# Antibody variants against the serine-protein kinase RsbW

The target was RsbW, a serine-protein kinase from Gammaproteobacteria. Its site comprised a helical face, a neighboring strand and adjacent loops. All structures were modeled, and every binding effect should be read as a prediction rather than a measurement.

Target sequence: MLRIERIHLLSRADMLKPLRKFMRQLAKKQGCSEENIECLVMAINEACMNVIQHAYNNKNNEEIIVEFYKQKNELIIKVIDFANCVDISQIKSRDLKEIRPGGLGVHIINEVMDSVEYKHGLNEKGNVLEMRKQLNKCVSDS

Starting antibody Fv: VH: QVQLVQSGAEVKKPGASVKVSCKAFGYSLIEYTMHWVRQAPGQGLEWVGWIDDDDGETNYAQKFQGRVTMTRDTSISTAYMELSRLRSDDTAVYYCARQAVLIPDYVIWGQGTMVTVSS VL: DIQMTQSPSSVSASVGDRVTIACRASESIDYNLNWYQQRPGKAPQLLIYAANKLKSGVPSRFSGSGSGTDFTLTINSLQPEDFATYYCQQDSSDTWTFGGGTKLEIK

In silico complex, binder last:
Amino acid sequence: MLRIERIHLLSRADMLKPLRKFMRQLAKKQGCSEENIECLVMAINEACMNVIQHAYNNKNNEEIIVEFYKQKNELIIKVIDFANCVDISQIKSRDLKEIRPGGLGVHIINEVMDSVEYKHGLNEKGNVLEMRKQLNKCVSDS
Amino acid sequence: QVQLVQSGAEVKKPGASVKVSCKAFGYSLIEYTMHWVRQAPGQGLEWVGWIDDDDGETNYAQKFQGRVTMTRDTSISTAYMELSRLRSDDTAVYYCARQAVLIPDYVIWGQGTMVTVSS
Amino acid sequence: DIQMTQSPSSVSASVGDRVTIACRASESIDYNLNWYQQRPGKAPQLLIYAANKLKSGVPSRFSGSGSGTDFTLTINSLQPEDFATYYCQQDSSDTWTFGGGTKLEIK
């Protein structure tokens, strides 16, 4: 599994526009179809918005790290925060489309990505959202 | 690991124009804004304006409105600042500064270009 | 336009001293404040962004604090290389505004 990019952003809504532009350019570089590019852009936007709103409770000076990996024909995106850990049992006992308050954001992520997994940070602090998408239509000869 | 390299020093007469270039070296997918900042000898830092790399939108400080033009050539990763109707009080070091909010370096500066305006 | 007032304009200090530099914005800028160090004849270099975030590679003796209108740069245990001019700068609006600078001189 090869890390292809790593970015840092502040937990502010105005960081989402630069983030979407970056995701689009990265996906283009990987040879993704226009449909897959839009899926990736929607997923990363909703994931980071959920961190801002629900993990950080709209505090605007926290940090979000996003890491991008490629393995064969699979793109892996890890969204990392440093907030208190999410109660995983609460997630499983509710509609998975609404993992966090805010409605359709979680639904969108699950609909457009091939797998979605939530993990705790290694030091018992922070959360990691891992999203995966197959790039069979995006396969590059390079 | 973006680096900014600016064009060499310029000596101009009052009333002339100067065009300073700022070339970006290194790989980056990250959107940025190129700011221009000047510093007269022995003085503080003064913001001149910015140009957006993606769409070429500009914003100039009111003091320079009508005298400054910022452009870019994305094919060679180069931004330009042109200042017209030069006066002796335009003598300064002119810096380009790249603002990219998705990386830990956040703002990166060029080495500066000395512009001297004298009769 | 947001005005940035920086104080003091100069400070004399010795190696090992603790120094603080203040910066005040004319209106709230939340955490949108950067600190720069400028050595003579060199371009400014970013030390701190977003009020309290250390740029990669900056020594931990530098720290920033504050939000809203009042901000402080602190240098714990001055080193010989820290004698320079320091500027605060807001990036809250669509423009940049710099403080007037603080020259840190060896006593």

Residues were numbered sequentially along each chain. Initially, heavy-chain CDR-H1 lay against target Lys21, Phe22 and Leu26, while CDR-H3 reached between that helix and the strand around His8. The light chain met target Leu10, Arg12 and Asn61. Each step modified the working design, the best variant up to that point.

## Step 1: Arginine in place of light-chain Tyr31

This mutation sent predicted binding far below that of the starting design, which was retained. Tyrosine had packed against target Asn61, whereas arginine only grazed it. A flexible, charged side chain was probably a poor substitute for the ring's flat surface.

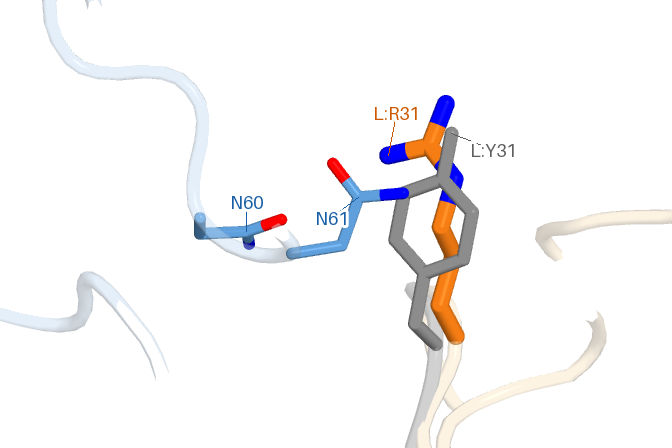
Arginine in place of light-chain Tyr31 near target Asn60 and Asn61, with the old side chain gray, the new one orange and target residues blue. Throughout, dashed lines are the polar contacts of just the one model drawn; the text goes by what most predictions agree on, which may be fewer bonds.

## Step 2: Leucine in place of heavy-chain Glu31

The computed binding outlook for leucine was positive, and it entered the working design. Glutamate's packing and salt bridge with target Lys21 gave way to marginal contact with Pro18. However, heavy-chain Asp52 now paired with Lys21, and light-chain Tyr31 and Tyr49 gained packing against target Lys59 and Leu10, respectively. The benefit may therefore have been indirect.

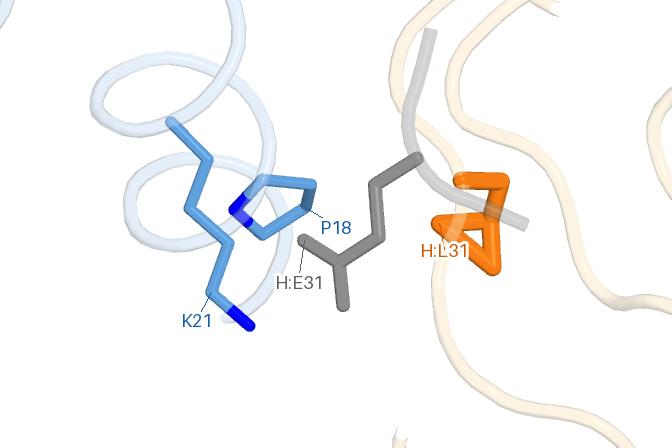
Leucine in place of heavy-chain Glu31, with target Pro18 and Lys21.

## Step 3: Serine and tryptophan in place of light-chain Asp30 and Tyr31

This pair seemed to hurt predicted binding and was dropped. Serine, like aspartate, only brushed target Asn60, and tryptophan covered Lys59 and Asn61 as tyrosine had. The larger ring thus found no new partner, while heavy-chain Asp54 lost its salt bridge to target Lys21.

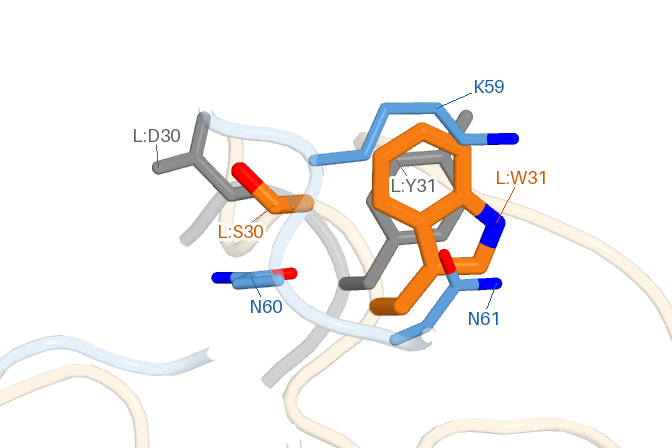
Serine and tryptophan in place of light-chain Asp30 and Tyr31, with target Lys59, Asn60 and Asn61.

## Step 4: Asparagine in place of both heavy-chain Ile103 and light-chain Ser93

Set against the working design, this variant had superior predicted binding, and both mutations were carried forward. Isoleucine had scarcely reached target His8; asparagine hydrogen-bonded to its backbone and packed against Ile7. Heavy-chain Tyr27 and light-chain Ala50 also gained hydrogen bonds to target Lys29 and Asn61, respectively. Light-chain position 93 made no lasting contact in either form. An amide suited to the strand's polar backbone was a plausible explanation, although neither mutation was tested alone.

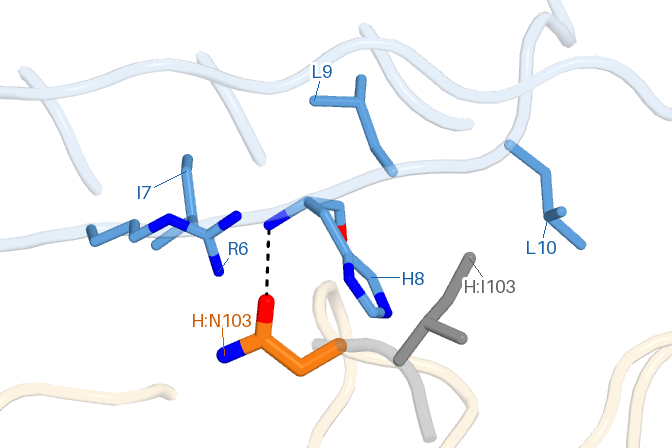
Asparagine in place of heavy-chain Ile103, with target Arg6 through Leu10.

## Step 5: Phenylalanine in place of heavy-chain Leu102

With phenylalanine, predicted binding went down, so leucine stayed. The ring kept leucine's contacts with target Pro18, Leu19 and Phe22 and added Ile7 and Leu9. Elsewhere, the hydrogen bonds from heavy-chain Tyr27 and light-chain Ala50 disappeared. Extra bulk in this hydrophobic pocket may have shifted the rest of the interface.

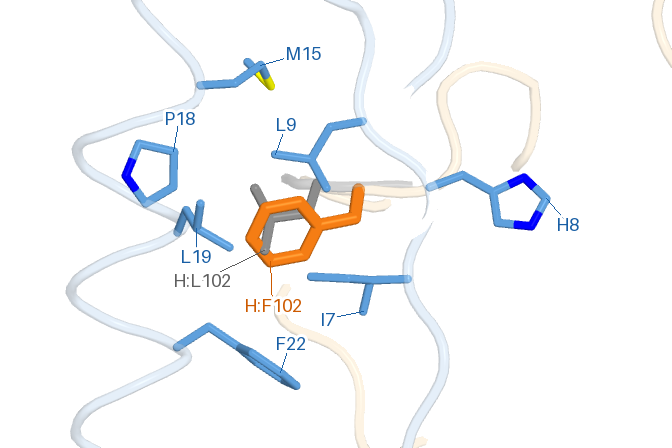
Phenylalanine in place of heavy-chain Leu102, with target Ile7, Leu9, Pro18, Leu19 and Phe22.

## Step 6: Glutamine in place of light-chain Ala50

The modeled binding outlook for glutamine was negative, and it was discarded. It preserved alanine's packing against target Leu10 but lost the backbone hydrogen bond to Asn61. Light-chain Lys53 also stopped packing against both residues, suggesting that the longer side chain crowded a closely fitting loop.

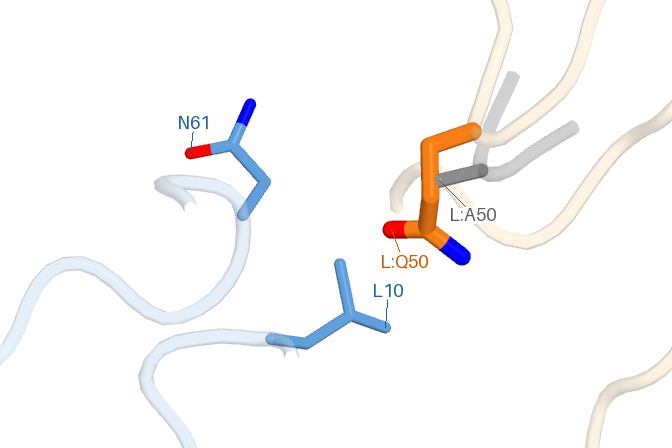
Glutamine in place of light-chain Ala50, with target Leu10 and Asn61.

## Step 7: Serine in place of heavy-chain Asn103, phenylalanine in place of light-chain Tyr31

Together these appeared to weaken predicted binding, and neither was kept. Serine maintained the hydrogen bond to the target His8 backbone but lacked asparagine's packing against Ile7, perhaps because it was shorter. Phenylalanine met target Asn61 as tyrosine had, although light-chain Ala50 lost its bond there.

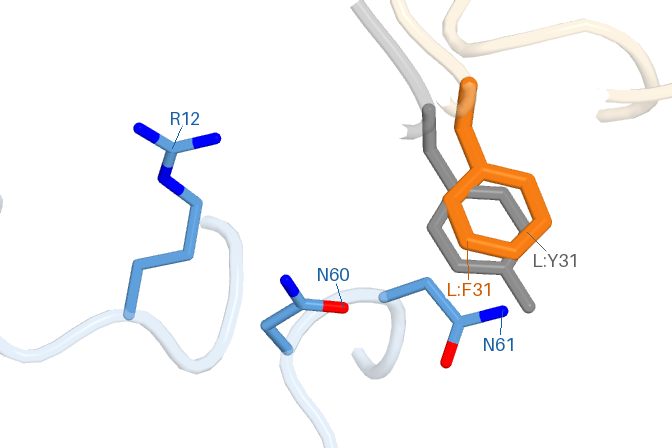
Phenylalanine in place of light-chain Tyr31, with target Arg12, Asn60 and Asn61.

## Step 8: Serine in place of light-chain Asn52

Compared with the working design, the serine variant had inferior computed binding and was set aside. Asparagine had lightly touched target Asn61, while serine made no consistent contact. Light-chain Ala50 lost its hydrogen bond to Asn61 and light-chain Lys53 its packing there, so asparagine may have helped position its neighbors.

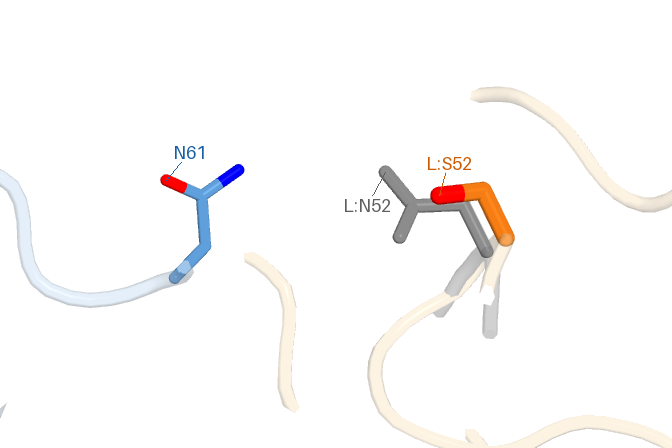
Serine in place of light-chain Asn52, with target Asn61.

## Step 9: Isoleucine and glutamate in place of heavy-chain Asn103 and Asp105

Predicted binding fell sharply with this pair, leaving the working design unchanged. Isoleucine still packed against target Ile7 and bonded to His8 through its backbone; glutamate, like aspartate, only skimmed His8. These local contacts did not explain the drop. It may have reflected a looser light chain, where Ala50 lost its bond to target Asn61 and Lys53 its packing against target Leu10 and Asn61.

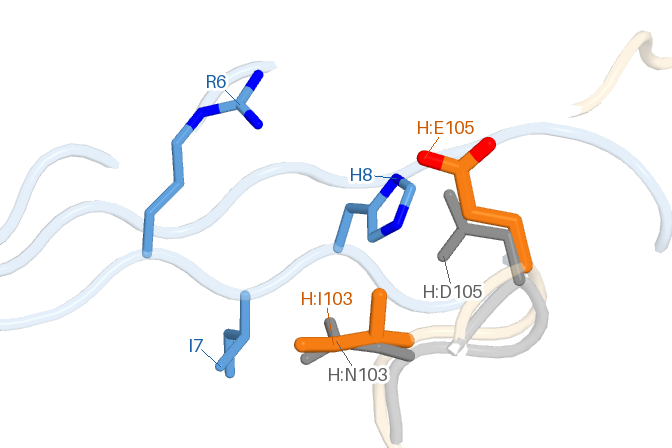
Isoleucine and glutamate in place of heavy-chain Asn103 and Asp105, with target Arg6, Ile7 and His8.

## Step 10: Tryptophan and tyrosine in place of light-chain Tyr31 and Asn52

The predicted binding outlook was negative, and both mutations were dropped. As before, position 31 packed against target Asn61 and position 52 hardly reached it. Light-chain Ala50 and Lys53 lost the same contacts as in step 9, possibly because the larger rings displaced their loop.

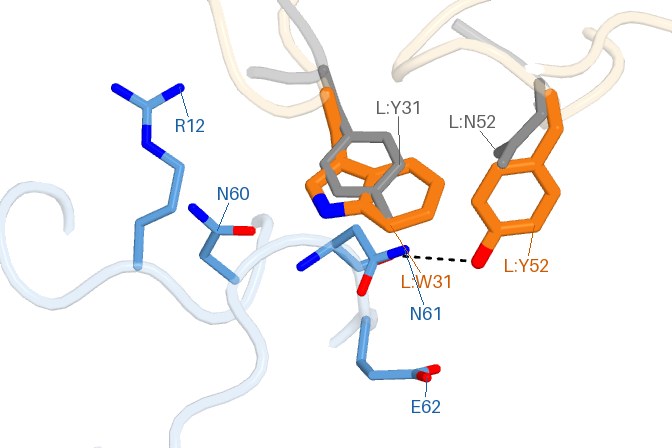
Tryptophan and tyrosine in place of light-chain Tyr31 and Asn52, with target Arg12, Asn60, Asn61 and Glu62.

## Step 11: Asparagine in place of heavy-chain Leu31, leucine in place of light-chain Tyr49

This combination seemed to impair modeled binding and was not retained. Heavy-chain Leu31 had by now settled against target Lys21, whereas asparagine found no stable partner. At light-chain framework position 49, leucine packed against target Leu10 but, lacking a hydroxyl, gave up tyrosine's hydrogen bond to Glu63. Either loss could have contributed.

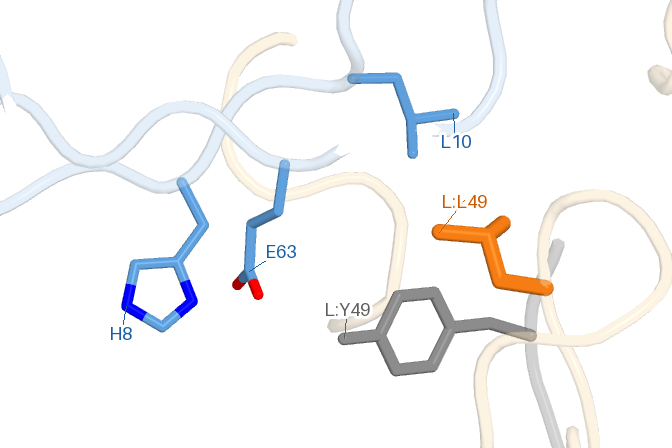
Leucine in place of light-chain Tyr49, with target His8, Leu10 and Glu63.

## Step 12: Tyrosine and serine in place of heavy-chain Thr33 and Asn103

Against the working design, this variant's predicted binding was inferior, and it was discarded. Position 33 engaged the target in neither form. Serine again bonded to the target His8 backbone without packing against Ile7, and light-chain contacts with target Leu10 and Asn61 diminished. New heavy-chain salt bridges to target Lys21 apparently did not compensate.

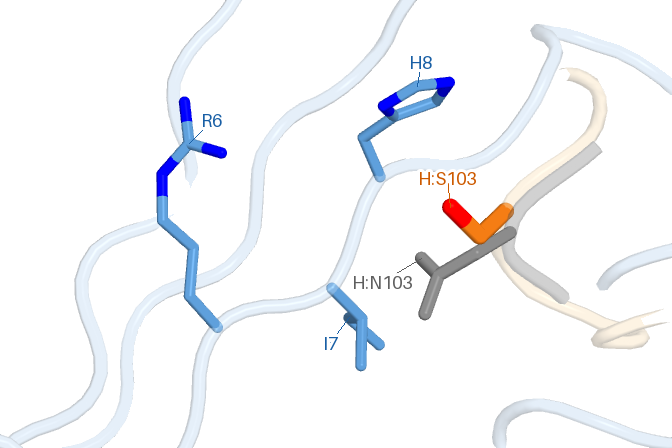
Serine in place of heavy-chain Asn103, with target Arg6, Ile7 and His8.

## Step 13: Glutamate and tyrosine in place of heavy-chain Tyr27 and Asp105

These mutations drove computed binding steeply down, and neither was adopted. Glutamate lost the hydrogen bond that Tyr27 had made to target Lys29, despite its complementary charge. Tyr105 only grazed target His8, as aspartate had, and Glu63. Neighboring heavy-chain Pro104 stopped packing against His8, suggesting a disturbed CDR-H3.

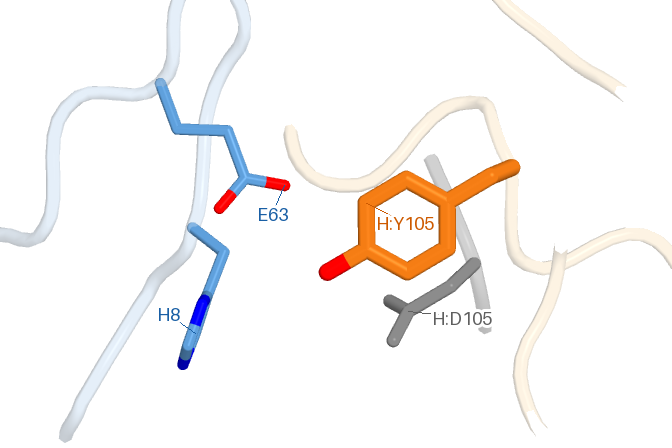
Tyrosine in place of heavy-chain Asp105, with target His8 and Glu63.

## Step 14: Leucine and isoleucine in place of heavy-chain Ile30 and Val107

The predicted binding outlook was positive, and both mutations joined the working design. Ile30 had no longer held a stable contact, whereas leucine rested against target Glu5; position 107 stayed out of contact. Heavy-chain Leu102 gained packing against target Ile7, and light-chain Tyr49 against target Glu63, although heavy-chain Asn103 lost its bond to the target His8 backbone. These conservative changes may have refined the fit, but their contributions were not separated.

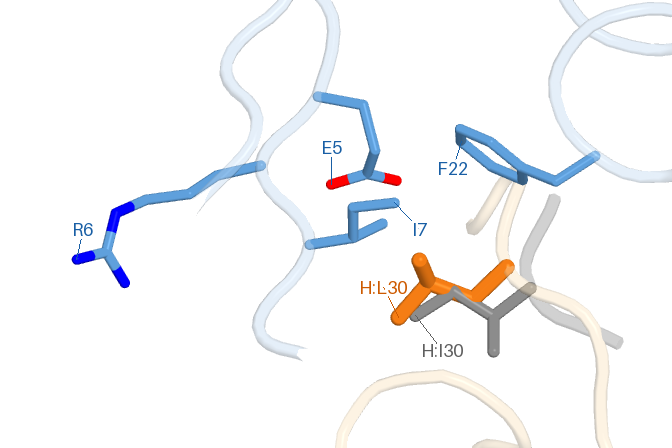
Leucine in place of heavy-chain Ile30, with target Glu5, Arg6, Ile7 and Phe22.

## Step 15: Proline in place of heavy-chain Leu102

Proline appeared to hurt predicted binding severely, and leucine was retained. Proline touched target Ile7, Leu9 and Pro18 but lost leucine's contacts with Leu19 and Phe22 and its backbone hydrogen bond with Leu9. Its short ring and missing amide hydrogen probably compromised both pocket filling and strand pairing.

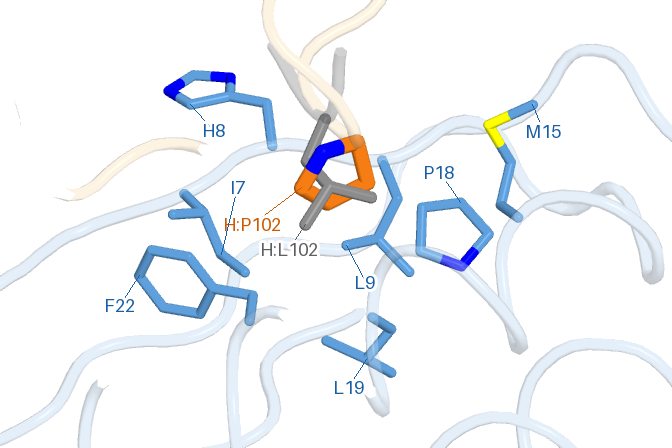
Proline in place of heavy-chain Leu102, with target Ile7, Leu9, Pro18, Leu19 and Phe22.

## The resulting design

The step 14 variant ranked best overall, with a confidently modeled interface and far better predicted binding than the start. It carried heavy-chain Leu30, Leu31, Asn103 and Ile107, together with light-chain Asn93.

Final antibody Fv: VH: QVQLVQSGAEVKKPGASVKVSCKAFGYSLLLYTMHWVRQAPGQGLEWVGWIDDDDGETNYAQKFQGRVTMTRDTSISTAYMELSRLRSDDTAVYYCARQAVLNPDYIIWGQGTMVTVSS VL: DIQMTQSPSSVSASVGDRVTIACRASESIDYNLNWYQQRPGKAPQLLIYAANKLKSGVPSRFSGSGSGTDFTLTINSLQPEDFATYYCQQDSNDTWTFGGGTKLEIK

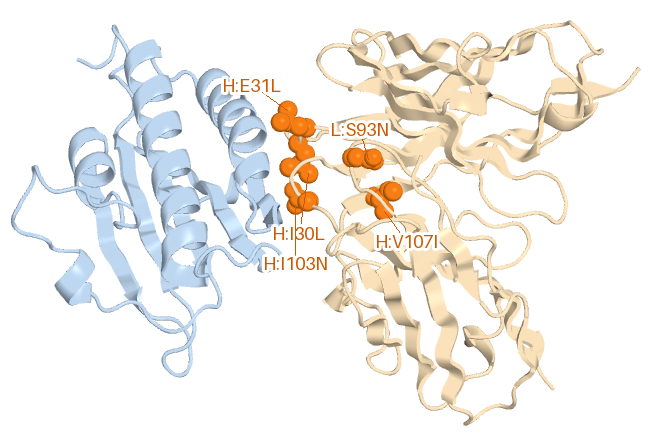
The final complex, with the target pale blue, the binder pale orange and side chains differing from the start as orange spheres.

## What the predictions favored

At the center, the predictions favored leucine at heavy-chain position 102, filling the pocket of target Ile7, Pro18, Leu19 and Phe22 while pairing with the Leu9 backbone. Heavy-chain position 31 favored leucine over glutamate beside target Lys21 and Phe22, with heavy-chain Asp54 supplying a salt bridge to Lys21. Support for heavy-chain Asn103 along the strand and Leu30 against target Glu5 came only from paired mutations.

On the light chain, the preferred arrangement placed aromatic Tyr31, small Ala50, polar Asn52 and long Lys53 around target Leu10 and Asn61. Light-chain Asn32 and Tyr49 hydrogen-bonded to target Arg12 and Glu63, respectively.

The clearest substitutions to avoid were proline or phenylalanine at heavy-chain 102 and, on the light chain, arginine at 31, glutamine at 50 and serine at 52. Added contacts elsewhere generally did not improve predicted binding when the light chain loosened its hold on target Leu10 and Asn61.